# Substitutions in a minibinder against a pyridoxamine 5'-phosphate oxidase family protein

Target, from Streptosporangiales: MSPQSPASPVSRELSRDEGLRFLGNVSFGRIVFISRAMPALRLVSHAMDDDALLVGLPYDSAIASLLSQVTRVVYEADLMDAATRLGWSVVLTGRAGLVEDPRELMRARRSLRPLPGERIDVVMRIRPELVTGFDIRAAGAPG

Starting 65-residue binder: DKDEFLKYIGKMAELFAKYGLKNPKILLKVAVIFLKLLDIYDNGDYDPEKAQELFKEFIKALKES

The predicted pose of the binder on its target:
Amino acid sequence: MSPQSPASPVSRELSRDEGLRFLGNVSFGRIVFISRAMPALRLVSHAMDDDALLVGLPYDSAIASLLSQVTRVVYEADLMDAATRLGWSVVLTGRAGLVEDPRELMRARRSLRPLPGERIDVVMRIRPELVTGFDIRAAGAPG
Amino acid sequence: DKDEFLKYIGKMAELFAKYGLKNPKILLKVAVIFLKLLDIYDNGDYDPEKAQELFKEFIKALKES
Repeated sequence: MSPQSPASPVSRELSRDEGLRFLGNVSFGRIVFISRAMPALRLVSHAMDDDALLVGLPYDSAIASLLSQVTRVVYEADLMDAATRLGWSVVLTGRAGLVEDPRELMRARRSLRPLPGERIDVVMRIRPELVTGFDIRAAGAPG
Repeated sequence: DKDEFLKYIGKMAELFAKYGLKNPKILLKVAVIFLKLLDIYDNGDYDPEKAQELFKEFIKALKES
């Protein structure tokens, strides 16, 4: 005898601070930016440093163009269970700048967990402007 | 006005976080539309009709298979 359908999952909107904390619980995400009028999407490693997001990137012509100006980017990270479709997602916007201080670079490289085959030539700091997120949990879970 | 424009930004951010990660092609498209909206805001052009048009494009992009 098959059980009846379970209660539908519930979605909770994350606060800014919760979203930043959830970003700290994973080590990679997706950065989207516009370089020379062309959109780009990169899978990249990240780490939280206080209230800023650090992102590791290879140095190529698209990244050089991005770093030549103060440019707003979109960053997304998530942790979703493929079977249950439960988990969380965070979207962040902010302005990206190059990390140039050698001590800060050294700390960033220790915190970043490179993806397989990833080259981290530069580190960008993204200062969050908008942070929006959702946490999708099974019905009846403590809120 | 600026408050109305900000409501579109907030709603688009909400929908992006909720639905935008379905696949890389949708993610790229909706993120670009979102960046366009933010760029208009950054230039001080708080025209709600421009925001509404981009919001319609955003919704259409989310509905693509």

The site lies on the target's β-strands. Binder helix 1 rests against target Val91, Thr132 and Phe134, and the following loop meets target Glu76 and Asp78. Helix 2 covers a hydrophobic patch including target Val32, Leu41 and Val74, and reaches target Arg72 and Arg95.

All structures and binding outcomes are computational estimates, and none has been measured. Each step modifies the parent, the best design so far.

## 1. A13I and D42K

Against the parent, A13I with D42K is predicted to lose on binding. Binder Ala13 originally touches target Thr132, while Asp42 forms salt bridges with target Arg72 and Arg95. The variant cannot be placed reliably, and this step does not separate the two substitutions.

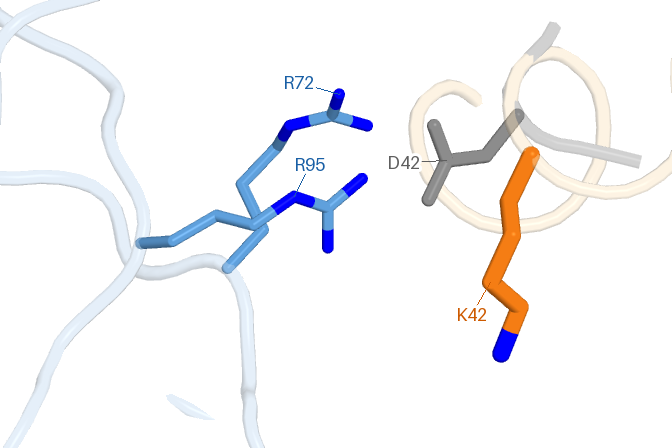
D42K on the parent's pose near target Arg72 and Arg95, with the old side chain gray, the new one orange and target residues blue. The close-ups each come from a single predicted structure, whose polar contacts are dashed; only those that persist from model to model count as bonds in the text.

## 2. L21T

L21T is expected to leave the binder holding the target much more tightly. In the loop, leucine lies against target Glu76 and Asp78. Threonine keeps the first contact and hydrogen-bonds to target Ser89, although the binder's Ala17 backbone loses its own bond there. A small polar residue plausibly suits this acidic patch better. L21T is carried forward.

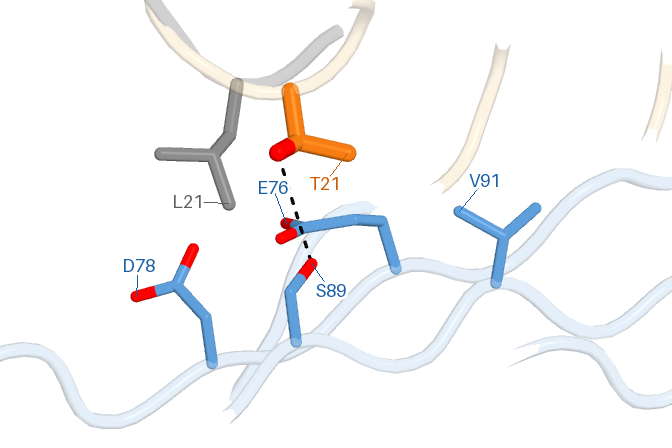
L21T with target Glu76, Asp78, Ser89 and Val91.

## 3. D42K

D42K alone is predicted to be a large setback, and no dependable pose emerges. Lysine puts a positive charge where aspartate pairs with target Arg72 and Arg95, probably turning attraction into repulsion.

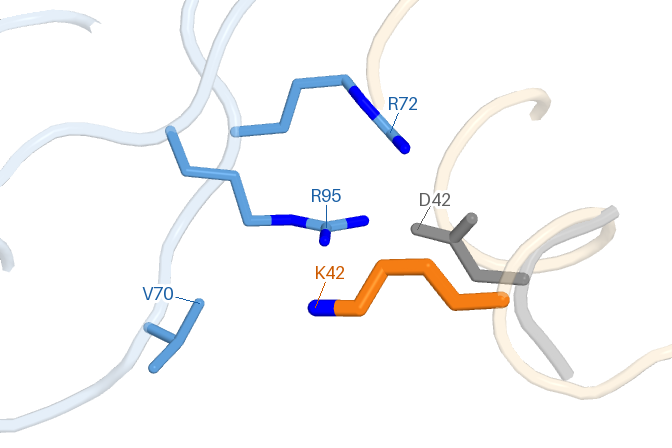
D42K on the parent's pose, with target Val70, Arg72 and Arg95.

## 4. A17S

Compared with the parent, A17S loses on predicted binding. Alanine touches target Thr132 and Phe134, whereas serine touches target Val91 and Thr132. Its hydroxyl gains no hydrogen bond to the target, so burying it may be costly.

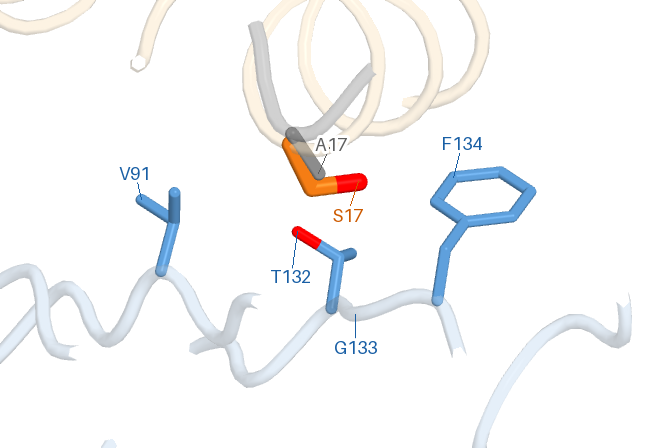
A17S with target Val91, Thr132, Gly133 and Phe134.

## 5. A17S and L27F

Together, A17S and L27F are expected to weaken binding greatly. Binder Phe27 adds target Val32 and Val74 to leucine's contacts, but helix 1 loses its packing against target Phe134, and Thr21 its hydrogen bond to target Ser89. Extra contact on one helix may come at the other's expense, though L27F is not tested alone.

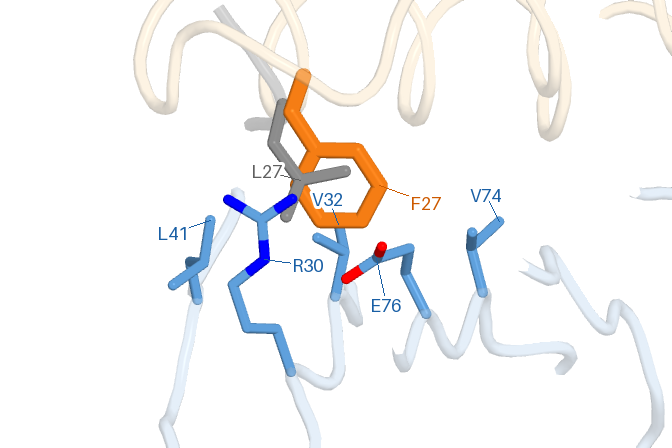
L27F with target Arg30, Val32, Leu41, Val74 and Glu76.

## 6. A31G and D42K

A31G with D42K is computed to be a major setback, with no reliable placement. Glycine removes the methyl group facing target Val32 and Val74, and lysine removes the acidic partner of the target arginines. D42K is already damaging alone, so glycine's share is unknown.

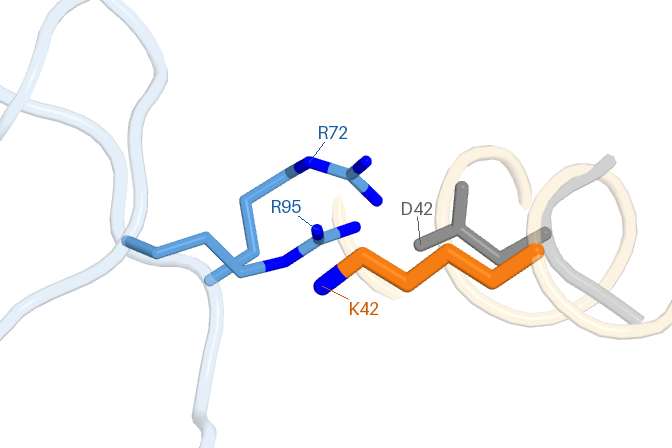
D42K on the parent's pose, with target Arg72 and Arg95.

## 7. D39S

Against the parent, D39S loses on modelled binding. Binder Asp39 only grazes target Arg72, and serine makes no persistent target contact. The aspartate may supply longer-range attraction to this basic region.

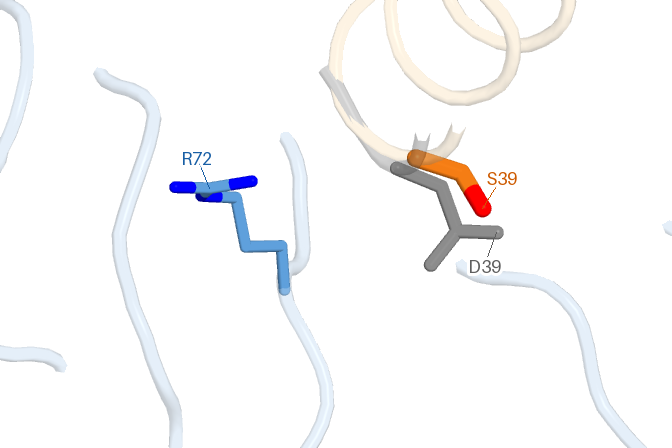
D39S beside target Arg72.

## 8. T21V and L38Y

T21V with L38Y is predicted to leave the binder much more loosely bound. Valine lacks the hydroxyl that bonds to target Ser89, and tyrosine may crowd the spot where leucine meets target Arg72 and Thr93. The pose is uncertain, and neither substitution can be singled out.

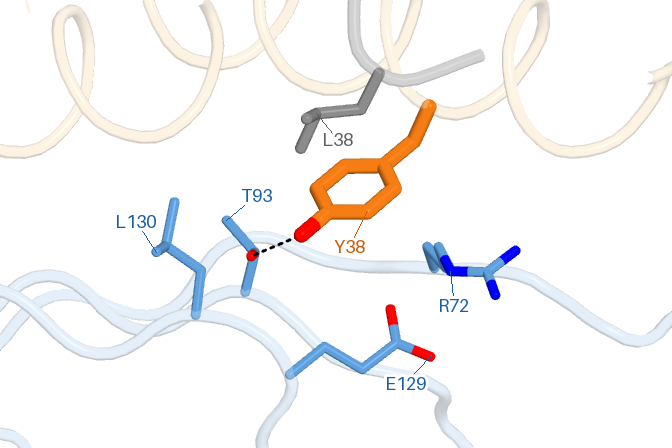
L38Y with target Arg72, Thr93, Glu129 and Leu130.

## 9. K18F

K18F is expected to be a large setback. Phenylalanine retains lysine's contact with target Phe134 and adds target Ile136. However, the hydrogen bond to target Ser89 passes from binder Thr21 back to Ala17, and binder Leu27 leaves target Glu76. The ring may unsettle the neighbouring interface.

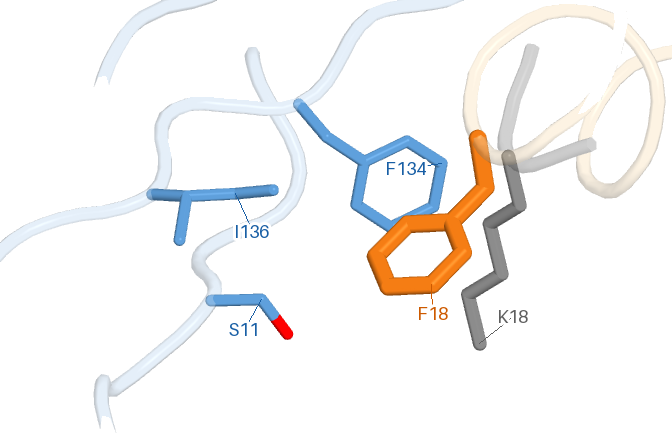
K18F with target Ser11, Phe134 and Ile136.

## 10. A31I and L35A

Relative to the parent, A31I with L35A loses heavily on computed binding. Binder Ala31 sits against target Val32 and Val74, and Leu35 against target Arg72, Val73 and Val74. Redistributing bulk could overfill one spot and empty the other, but there is no trustworthy pose to check this.

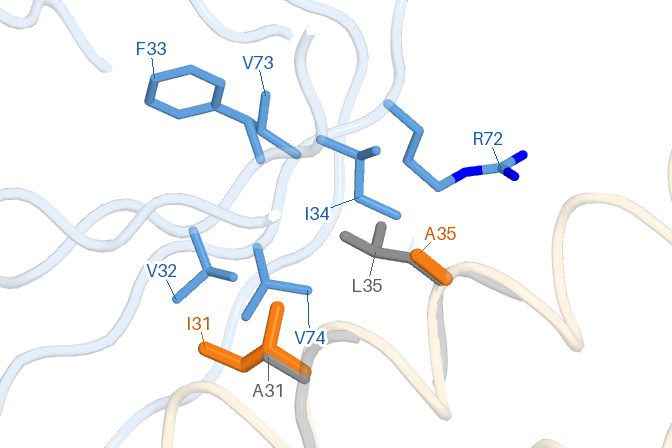
A31I and L35A on the parent's pose, with target Val32 to Ile34 and Arg72 to Val74.

## 11. L28Y and L38E

L28Y with L38E is predicted to make binding much weaker. In the parent, Leu28 meets target Pro39 and Leu41, while Leu38 meets target Arg72 and Thr93. The variant cannot be positioned with confidence, leaving the effects of added bulk and charge unresolved.

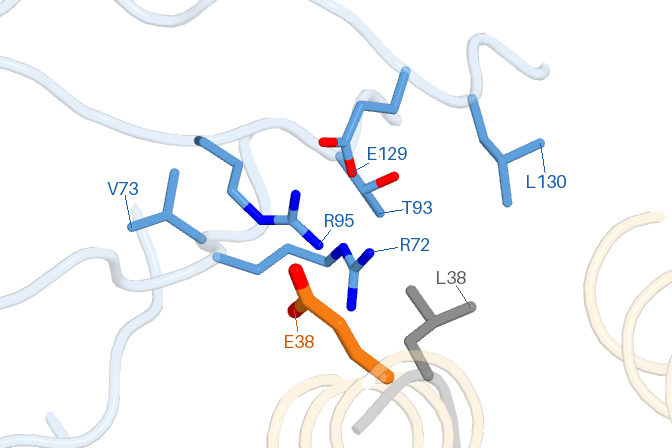
L38E on the parent's pose, near target Arg72, Thr93, Arg95 and Glu129.

## 12. P24F and V32R

P24F with V32R is modelled as a severe setback. Binder Pro24 brushes target Leu41, and binder Val32 rests on target Pro39. Both replacements are much larger and may fit this nonpolar surface poorly, but their contacts cannot be reliably assigned.

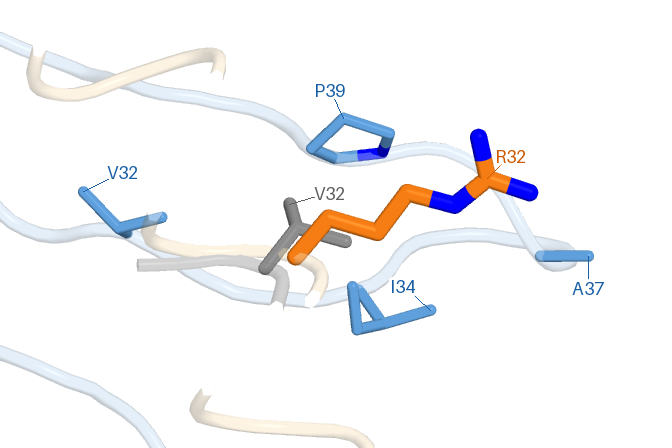
Binder V32R with target Val32, Ile34, Ala37 and Pro39.

## 13. A13H

Against the parent, A13H wins by a wide margin on predicted binding. Alanine scarcely reaches target Thr132. Histidine hydrogen-bonds to target Ser89 and Thr132 and lies across both of their strands. Its ring appears to fill unused space while offering polar partners to the target's hydroxyls. Binder Glu14 also gains a hydrogen bond to target Ser11. A13H joins L21T in the parent.

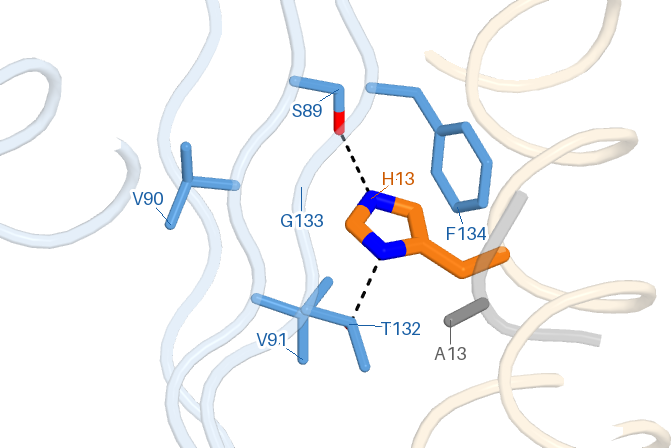
A13H, with the old binder laid onto the new pose, beside target Ser89 to Val91 and Thr132 to Phe134.

## 14. I59L

I59L is expected to leave the binder holding the target far less tightly. Neither side chain at this helix 3 position makes lasting target contact, yet the pose shifts and binder His13 loses its bond to target Ser89. Altered packing within the binder is one possible cause.

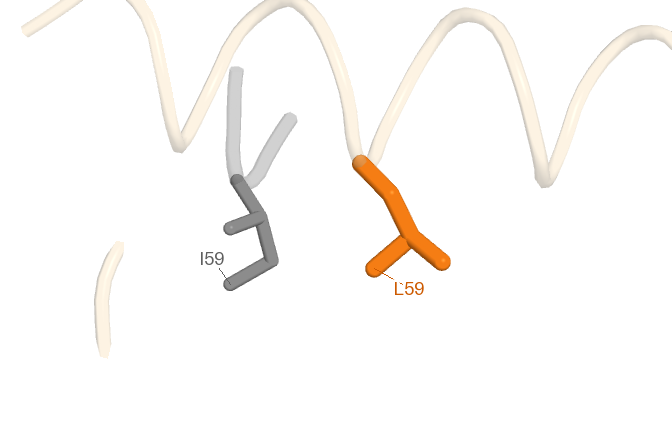
I59L, with no target residue near enough to draw.

## 15. G20A

G20A is predicted to be a large setback. This loop position has no stable target contact before or after. The binder shifts, and its His13 trades a hydrogen bond with target Ser89 for one with target Thr93. Glycine may permit a turn that alanine strains.

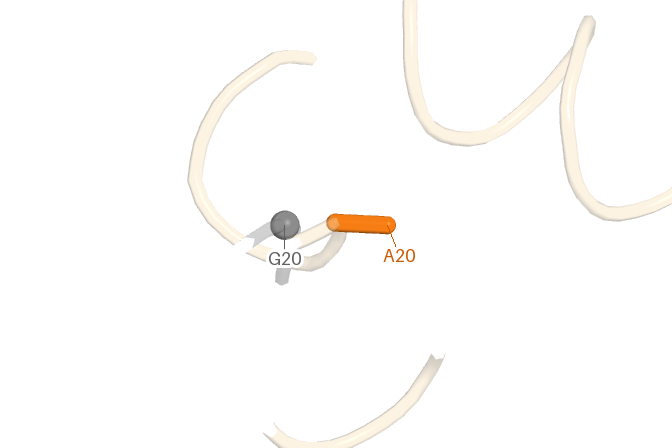
G20A, with the old binder laid onto the new pose and no target residue nearby.

## 16. L35W

Compared with the parent, L35W loses heavily on modelled binding. Leucine nestles among target Ile34, Arg72, Val73 and Val74. Tryptophan yields no convincing pose, suggesting that its ring is too large for this space.

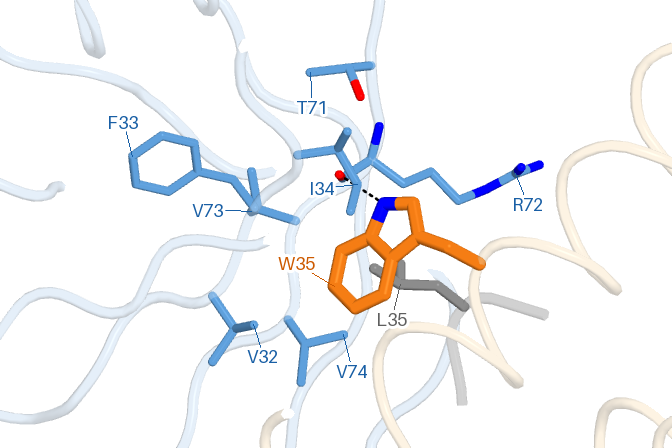
L35W with target Val32 to Ile34 and Thr71 to Val74.

## 17. F16V and L28K

F16V with L28K is predicted to leave the binder more tightly bound. Binder position 16 moves from target Glu76 to Val91, a more natural partner for a nonpolar group. Lys28 keeps target Pro39 and Leu41, presumably through its aliphatic stem, and exchanges target Val32 for Ala40. Binder His13 rearranges as in step 15, so that shift alone does not explain the gain. Neither substitution is isolated, and both are carried forward.

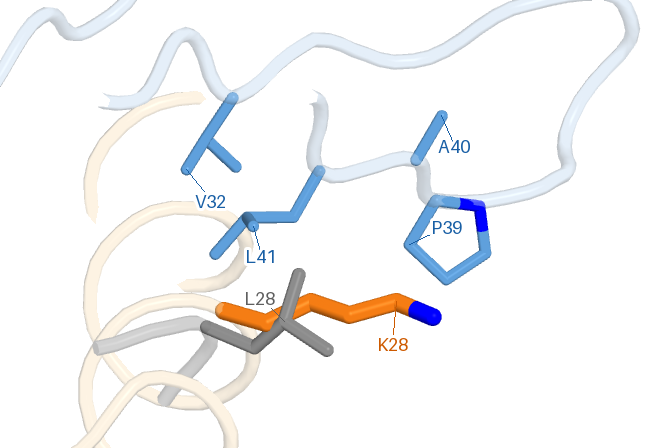
L28K with target Val32, Pro39, Ala40 and Leu41.

## 18. H13G

H13G is computed to be a major setback, without a dependable pose. Glycine removes the ring that hydrogen-bonds to target Thr93 and Thr132 and touches target Val91, Leu130 and Val131. It may also destabilize helix 1.

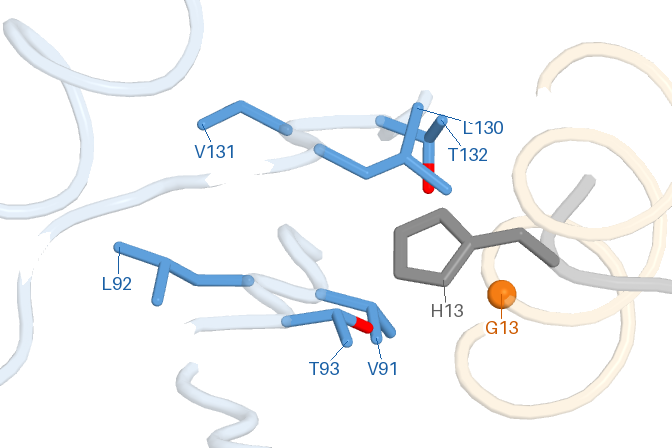
H13G with target Val91 to Thr93 and Leu130 to Thr132.

## Final design and target preferences

The best design carries A13H, F16V, L21T and L28K. Its interface is confidently modelled, and it is predicted to bind far better than the starting design.

Final sequence: DKDEFLKYIGKMHELVAKYGTKNPKILKKVAVIFLKLLDIYDNGDYDPEKAQELFKEFIKALKES

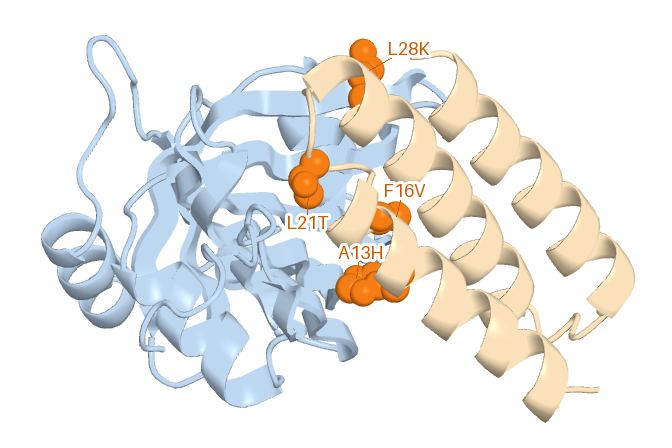
The final complex, with the target pale blue, the binder pale orange and side chains that differ from the start as orange spheres.

The predictions favor histidine at binder position 13, spanning two target strands, and threonine at 21, beside target Glu76 and Ser89. Binder Thr21 ends without its hydrogen bond, so its compact shape may also matter. Position 42 is best kept acidic, opposite target Arg72, with aspartate also preferred to serine at 39.

Around these polar residues, the predictions favor modest nonpolar side chains: binder Ala17 against target Phe134, and binder Ala31 and Leu35 around target Val74. Binder Val16 and Lys28 are supported only as a pair.

They argue against positive charge at binder position 42, a hydroxyl at 17, and aromatic bulk at 18 or 35. Binder Gly20 and Ile59 are also worth retaining, since even conservative changes at these non-contacting positions sharply weaken predicted binding.